Side-chain replacements in a minibinder against an actinomycete protein

The target is the mycothiol-dependent maleylpyruvate isomerase metal-binding domain-containing protein from Actinomycetes.

Target sequence, possibly a single domain: MGLSADELARVVPACPEWTVHKVLAHLSGEASDIVTGRMDGAPGHEWTARHVAEREHVPADDLLVQWNESGTRIDALDRIPHQLALDAITHEADLRAALGRERLPDSVWYPTLVWFAPRRLPEVTFKTDLGVIGDGPVTVEVDAYELWRAFFGRRSRRQMQSWPSTDPSVVEKIPFFPARDTDLVE

Starting binder: MDDDFFSLFGDRAAELDALMEEADEEEEEGDDEARAAAARLRRVLPGGFRRFRRSLLNNPDPEAFV

Predicted starting complex, target first:
């Protein structure tokens, strides 16, 4: 596995209650619970806390083997649960930032942004570095990656309100997950 | 923030689920552009999940870590 003990112990700024190891525990646990149907409280705080608590002493190599076993069963489904996949790629972005690795390739996340941005905020045209998204009368100028991270709660209200726009109040509708109280610079 | 990491997502998670289920409907019933967008989404998500998971398990090309 390509993660050192120091990297595993590093706090993930996007999920500051969690180290890298705890993010892996969560990913492994949620995949296992989905496969076995253990969904009480999902997708809530208590459910995710159980993933971590049950696996806090499991070595990272074993977490990854367990995750792969559950994930292989999920791969065999006709349709992968979309929230599982979105959670995984969102946490990949969290880890890459925490570890100073290259940003998630655009092909992984940009199609999701193009899908849900105009459907979530039909009143907005987002002018981004990767293209114009939507055709609404309100304009917002923002880097596409920043917008995608904001949809998943990784930007503060203050950060979103700083984006040039013809009506800053529209940013209230962006997050699927609660916006942070503090800024996150990645 | 401990007690609300995912608990506040209940309503918003349902909205996300509805948008993703719309992709399934538009893949079948949408115009050409909507069908292409939905199909792209349907490929990207399983691929991203598998790629991330496998990238940590093995000793892959370091530049592909990703």
């Amino acid at each position: 596995m390509g993660l050192s003990a120091d990297e595993l112990a590093r706090v993930v700024p996007a999920c500051p209650e969690w180290t890298v190891h705890k993010v892996l525990a969560h990913l492994s646990g949620e995949a296992s619970d989905i496969v076995t149907g253990r969904m009480d409280g999902a997708p809530g705080h208590e459910w995710t806390a159980r993933h971590v608590a049950e696996r806090e002493h499991v070595p990272a190599d074993d977490l990854l083997v367990q995750w792969n076993e559950s994930g292989t069963r999920i791969d065999a489904l006709d349709r992968i649960p979309h929230q599982l996949a979105l959670d995984a790629i969102t946490h990949e972005a969290d880890l890459r930032a925490a570890l100073g690795r290259e940003r998630l390739p655009d092909s992984v996340w940009y199609p999701t942004l193009v899908w849900f941005a105009p459907r979530r905020l039909p009143e907005v045209t987002f002018k981004t570095d990767l293209g114009v998204i939507g055709d609404g009368p309100v304009t917002v100028e923002v880097d596409a990656y920043e917008l995608w991270r904001a949809f998943f709660g990784r930007r503060s209200r203050r950060q979103m309100q700083s984006w040039p726009s013809t009506d800053p109040s529209v940013v209230e509708k962006i997050p699927f997950f609660p916006a942070r109280d503090t800024d996150l610079v990645e | 923030m401990d007690d609300d990491f995912f608990s506040l997502f209940g309503d918003r998670a349902a909205e996300l689920d509805a948008l993703m289920e719309e992709a399934d409907e538009e893949e079948e019933e949408g115009d050409d552009e909507a069908r292409a967008a939905a199909a792209r989404l349907r490929r990207v998500l399983p691929g991203g999940f598998r790629r991330f998971r496998r990238s940590l398990l093995n000793n892959p090309d370091p530049e592909a870590f990703v």

All structures and binding effects described here come from computation rather than measurement.

What do L19Y and A37Q do to the starting binder? Predicted affinity rises. On the first helix, Y19 keeps leucine's contacts, including a backbone hydrogen bond to target W115, and also reaches target R120. On the second, Q37 adds target V114 to its contact with W115. Both longer side chains may cover more surface, but neither is tested alone. This mutant becomes the parent.

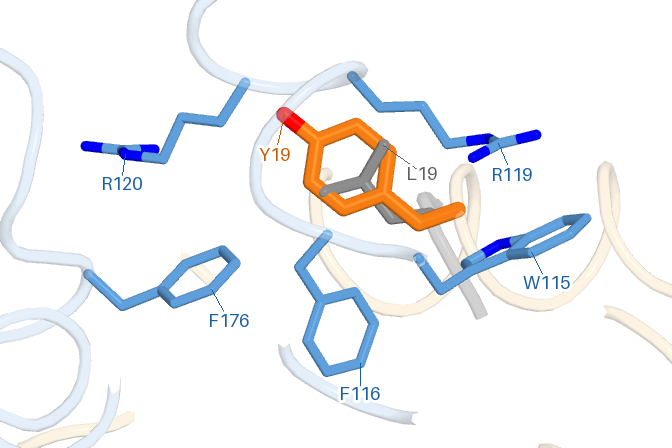
L19Y beside target W115, F116, R119, R120 and F176, with the old side chain gray, the new orange and target residues blue. Throughout, dashed lines are the polar contacts of just the one model drawn; some don't hold up in repeat predictions, and the text doesn't count them.

How does a mutant with F6W, Y19I and G48V compare? It comes out behind in the prediction and is dropped. Loop residue 6 trades target T48 for E30, P43, W47 and Q83, V48 settles against target I89 and V108, and I19 keeps tyrosine's partners. However, binder L45 and F49 lose target L86 and A85, respectively, so added bulk may disturb neighboring packing.

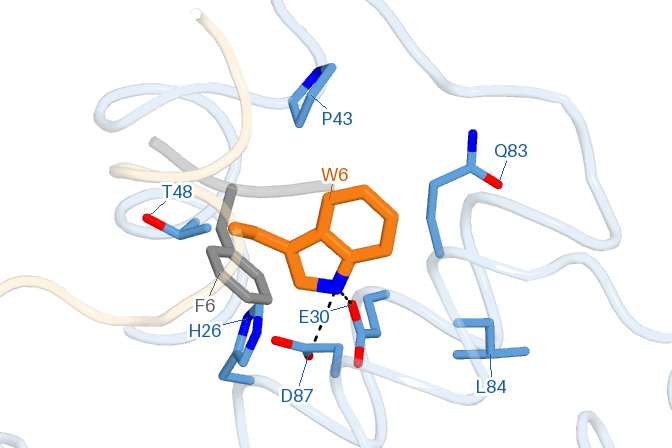
F6W with target E30, P43, T48 and Q83.

What follows from A23L, E26R and A34R? Predicted affinity is about the same, and the parent stays. L23 gains target H82, while R26 gives up target W115. R34 meets that tryptophan but brings positive charge near target R119. The gains and costs may cancel.

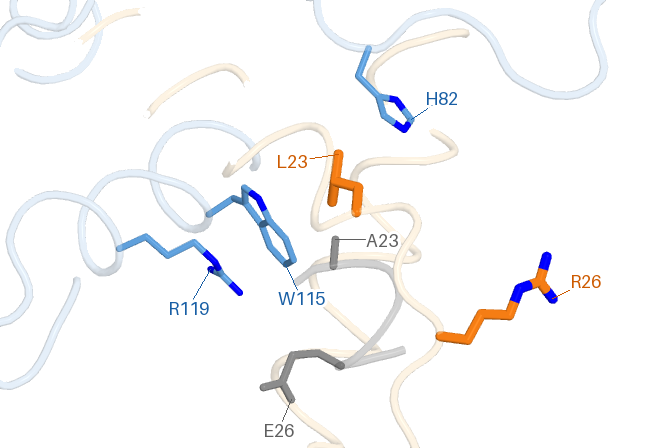
A23L and E26R with target H82, W115 and R119.

How do F49Y and L56N affect the design? The prediction hardly moves, so neither is kept. Y49 occupies much the same hydrophobic pocket as phenylalanine and adds a hydrogen bond to target W67. Polar N56 still touches target L64, but binder L57 loses target L64 and N68, possibly offsetting any benefit.

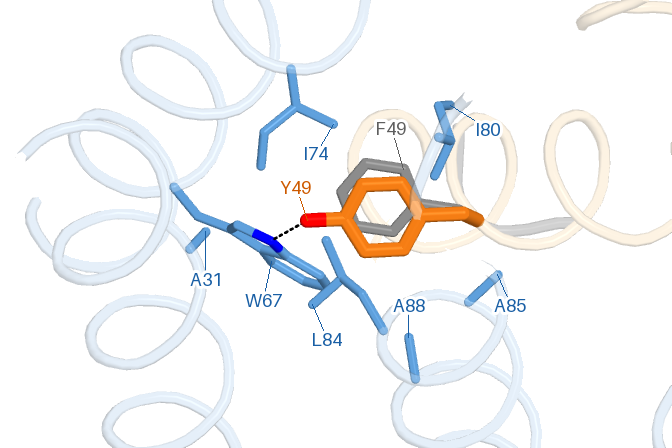
F49Y among target W67, I74, I80, L84, A85 and A88.

What happens with Q37I and F52Y? Predicted affinity falls sharply, and the parent is retained. There, Q37 lies against target V114 and W115, and F52 fits among target L27, W67, A88 and E92. An added hydroxyl may suit that pocket poorly, but the mutant cannot be placed reliably, leaving the cause uncertain.

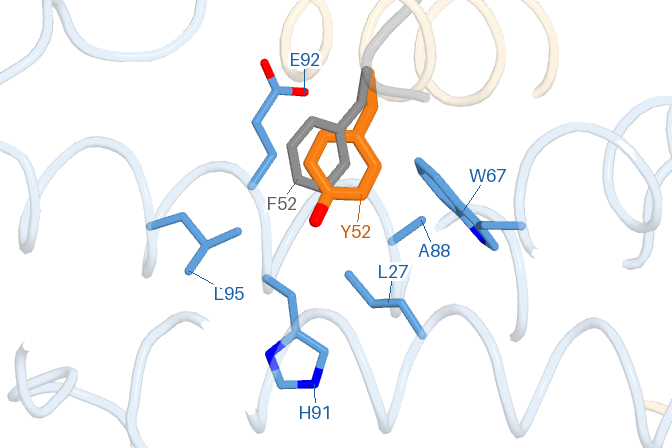
F52Y with target L27, W67, A88 and E92.

Where do F5E, Y19W and F65T leave the binder? It is roughly level in the prediction and does not replace the parent. W19 keeps tyrosine's contacts and adds target F151, suggesting room for a larger ring. T65 loses phenylalanine's contacts with target L95, R96 and R101, while residue 5 only grazes the target in either form.

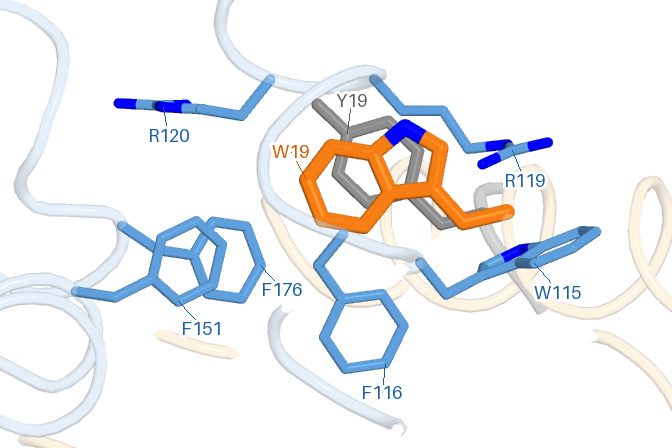
Y19W with target W115, F116, R119, R120, F151 and F176.

What is the effect of F9I with R12L? The pair is predicted to weaken binding and is set aside. F9 contacts target Q83, L86, F152 and F177, whereas the smaller I9 reaches only P43. L12 removes a like charge near target R120 but sacrifices a hydrogen bond to the backbone of target F176. These losses plausibly outweigh any relief of repulsion.

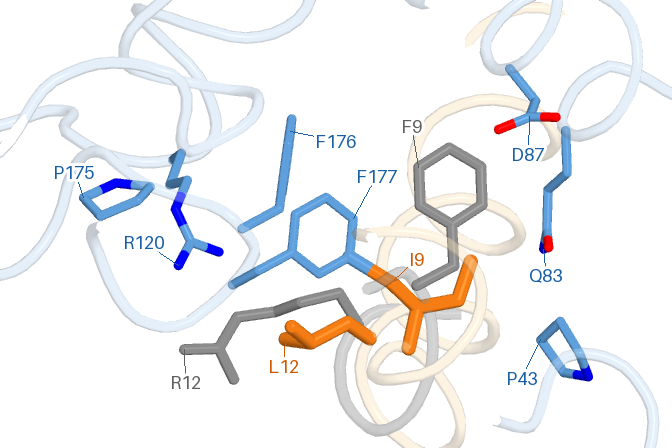
F9I and R12L with target P43, Q83, R120, F176 and F177.

How does the combination of F5Y, A13Y and Y19R fare? Predicted affinity falls, leaving the parent in place. R19 hydrogen-bonds to the backbone of target R119 but loses target F116, R120 and F176, perhaps because its charge is unwelcome beside those arginines. Y13 gains target P43 and F177, and Y5 finds no lasting partner.

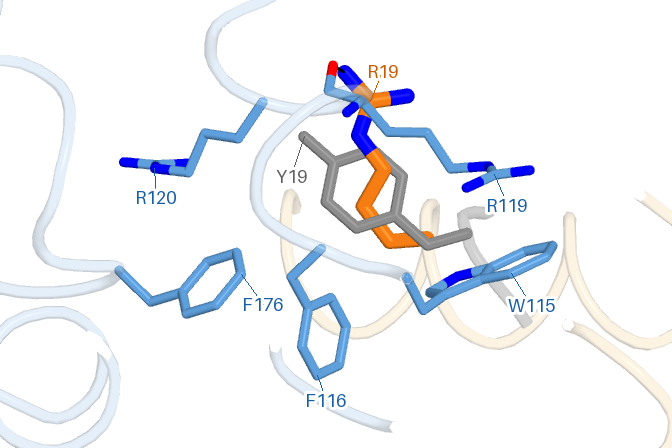
Y19R with target W115, F116, R119, R120 and F176.

What about A34I with L56D? This mutant comes out far behind in the prediction and is discarded. In the parent, A34 just brushes target W115, and L56 rests on target L64. A carboxylate against that leucine could be costly to bury, although the mutant has no dependable modelled position to confirm this.

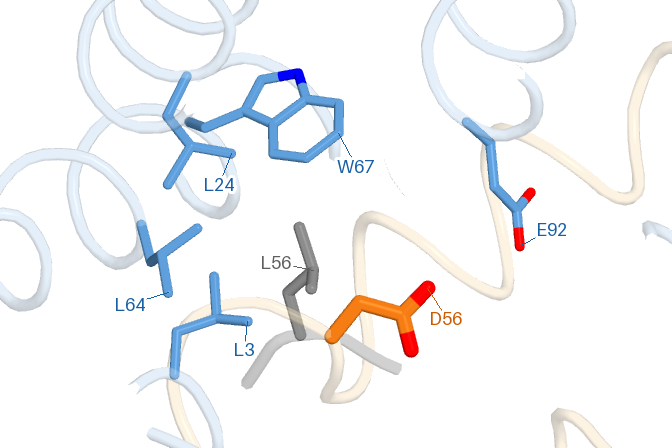
L56D laid onto the parent's pose, with target L3, L24, L64, W67 and E92.

What do E15A, D17F and L56Y bring? They are predicted to weaken binding greatly, so none is carried forward. They remove E15's salt bridge to target R120 and D17's side-chain capacity to hydrogen-bond with target H82 and Q83, while adding bulk beside target L64. Any of these could matter, and the modelled complex is too uncertain to separate them.

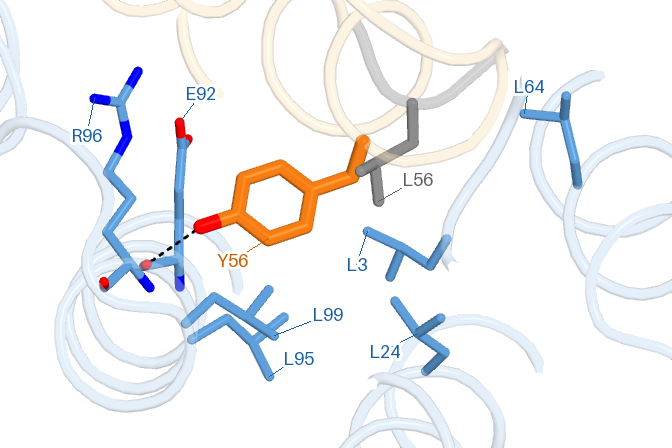
L56Y with target L64, E92, L95 and R96.

How does the binder respond to L41I and F52W? Predicted affinity falls steeply, and the parent stands. Its L41 lies against target T112 and W115, and its F52 occupies the pocket by target W67. Altered branching or an oversized ring might spoil the fit, but no trustworthy binding arrangement emerges to show which.

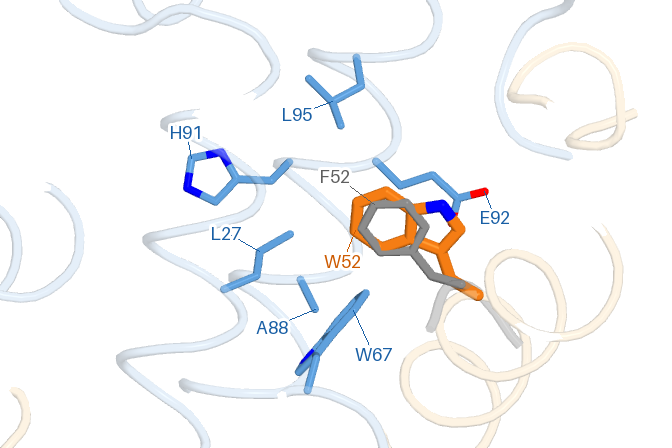
F52W with target L27, W67, A88 and E92.

What results from D4P, F5S and F49Y? The mutant comes out ahead in the prediction and becomes the parent. Y49 again hydrogen-bonds to target W67. P4 makes little contact, but S5 meets target W18, and binder L8 and F9 gain backbone hydrogen bonds to target Q83. Since F49Y brings no net gain alongside L56N, either the loop changes help or N56 masks a benefit from tyrosine, or both.

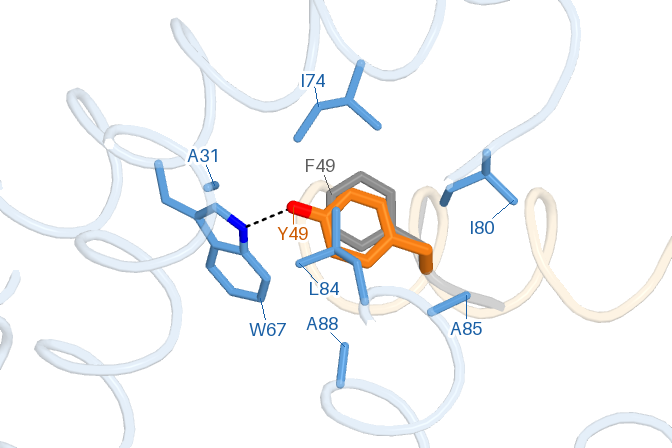
F49Y with target A31, W67, I74, I80 and L84.

How do F6P and F65L compare with this parent? Predicted affinity falls, and both are dropped. L65 loses the ring's contacts with target R96 and R101. Residue 6 has no stable partner before or after, yet binder L8 loses target W47 and Q83, suggesting that proline reshapes the loop.

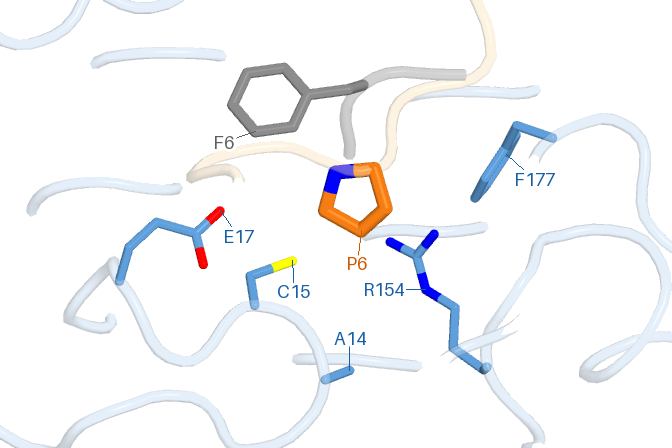
F6P, with the old binder laid onto the new pose, and target A14, C15, E17, R154 and F177.

What comes of S5A, A13L and L16K? Together they are predicted to weaken binding severely, so the parent remains. A5 still touches target W18, and L13 gains target P43 and Q83. K16 makes a backbone hydrogen bond to target H82 but leaves L86 and F116, and the binder loop loses its hydrogen bonds to target Q83. Charge in a hydrophobic patch, a displaced loop or both may be responsible.

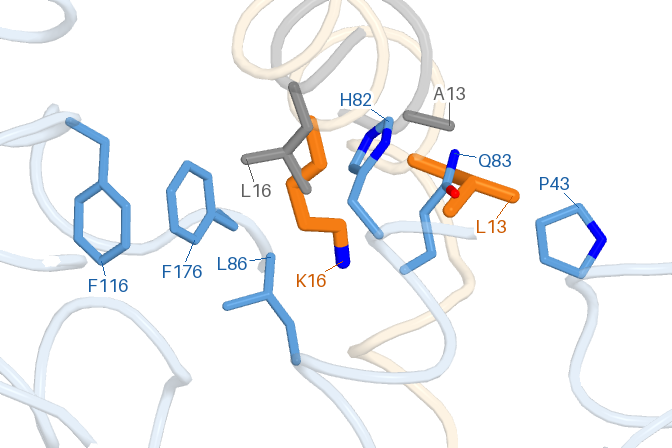
L16K and A13L with target P43, H82, Q83, L86, F116 and F176.

What changes with L16M, L41F and S55A? The mutant comes out behind in the prediction and is not kept. M16 exchanges target L86 for Q83, F41 adds target F116, and residue 55 stays unengaged. Binder M20 loses target F116, so the new ring may compete for space already in use.

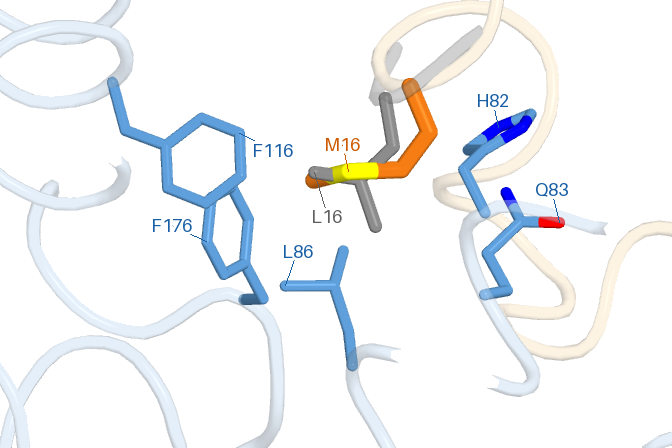
L16M with target H82, Q83, L86, F116 and F176.

How does L16S with P62V turn out? Predicted affinity is essentially unchanged, and the parent is kept. S16 gives up target L86 and F116 but hydrogen-bonds to target H82, which binder D17 releases. V62 only skims target G2, where proline rests. Leucine therefore appears dispensable at position 16, though the contacts do not fully explain why.

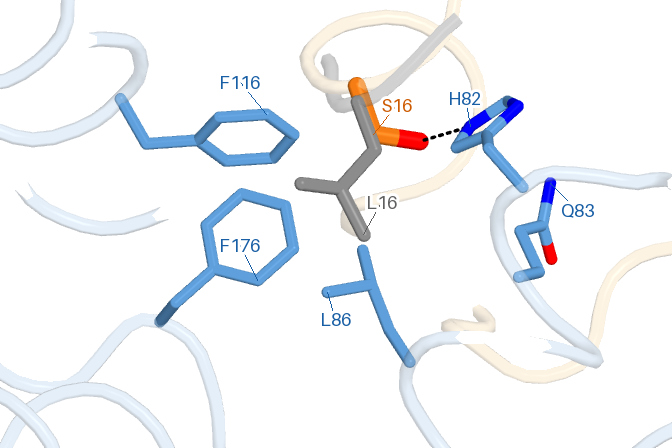
L16S with target H82, Q83, L86, F116 and F176.

The best design overall carries D4P, F5S, L19Y, A37Q and F49Y. It has a confidently modelled interface and higher predicted affinity than the starting binder.

Final binder: MDDPSFSLFGDRAAELDAYMEEADEEEEEGDDEARAQAARLRRVLPGGYRRFRRSLLNNPDPEAFV

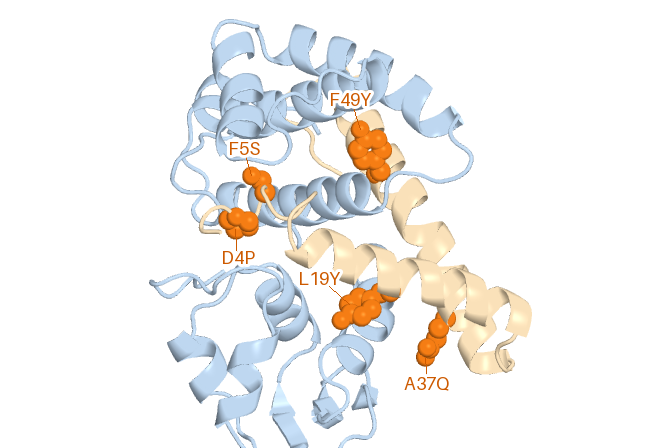
The final complex, with the target pale blue, the binder pale orange and side chains that differ from the start as orange spheres.

The predictions favor two binder helices with hydrophobic contacts edged by polar ones, although grouped replacements leave individual preferences tentative. On the first helix, they favor an aromatic residue at 19 against target F116, R119, R120 and F176. Acidic E15, E22 and D24 pair with target R120, R119 and R79. Position 16 accepts leucine or a small, hydrogen-bonding serine.

On the second helix, the favored pattern places Q37 and L41 against target W115, tyrosine or phenylalanine at 49 and phenylalanine at 52 around target W67, and leucine at 56 on target L64. Binder R53 adds a salt bridge to target D75. In the loops, the predictions favor backbone hydrogen bonds from binder 8 and 9 to target Q83.

The replacements to be wary of are those found in mutants with lower predicted affinity, particularly positive charge at binder 16 or 19, larger aromatics at 52, aspartate or tyrosine at 56, reshaped side chains at 41, and proline at 6. Added contacts appear to help little when they displace existing ones.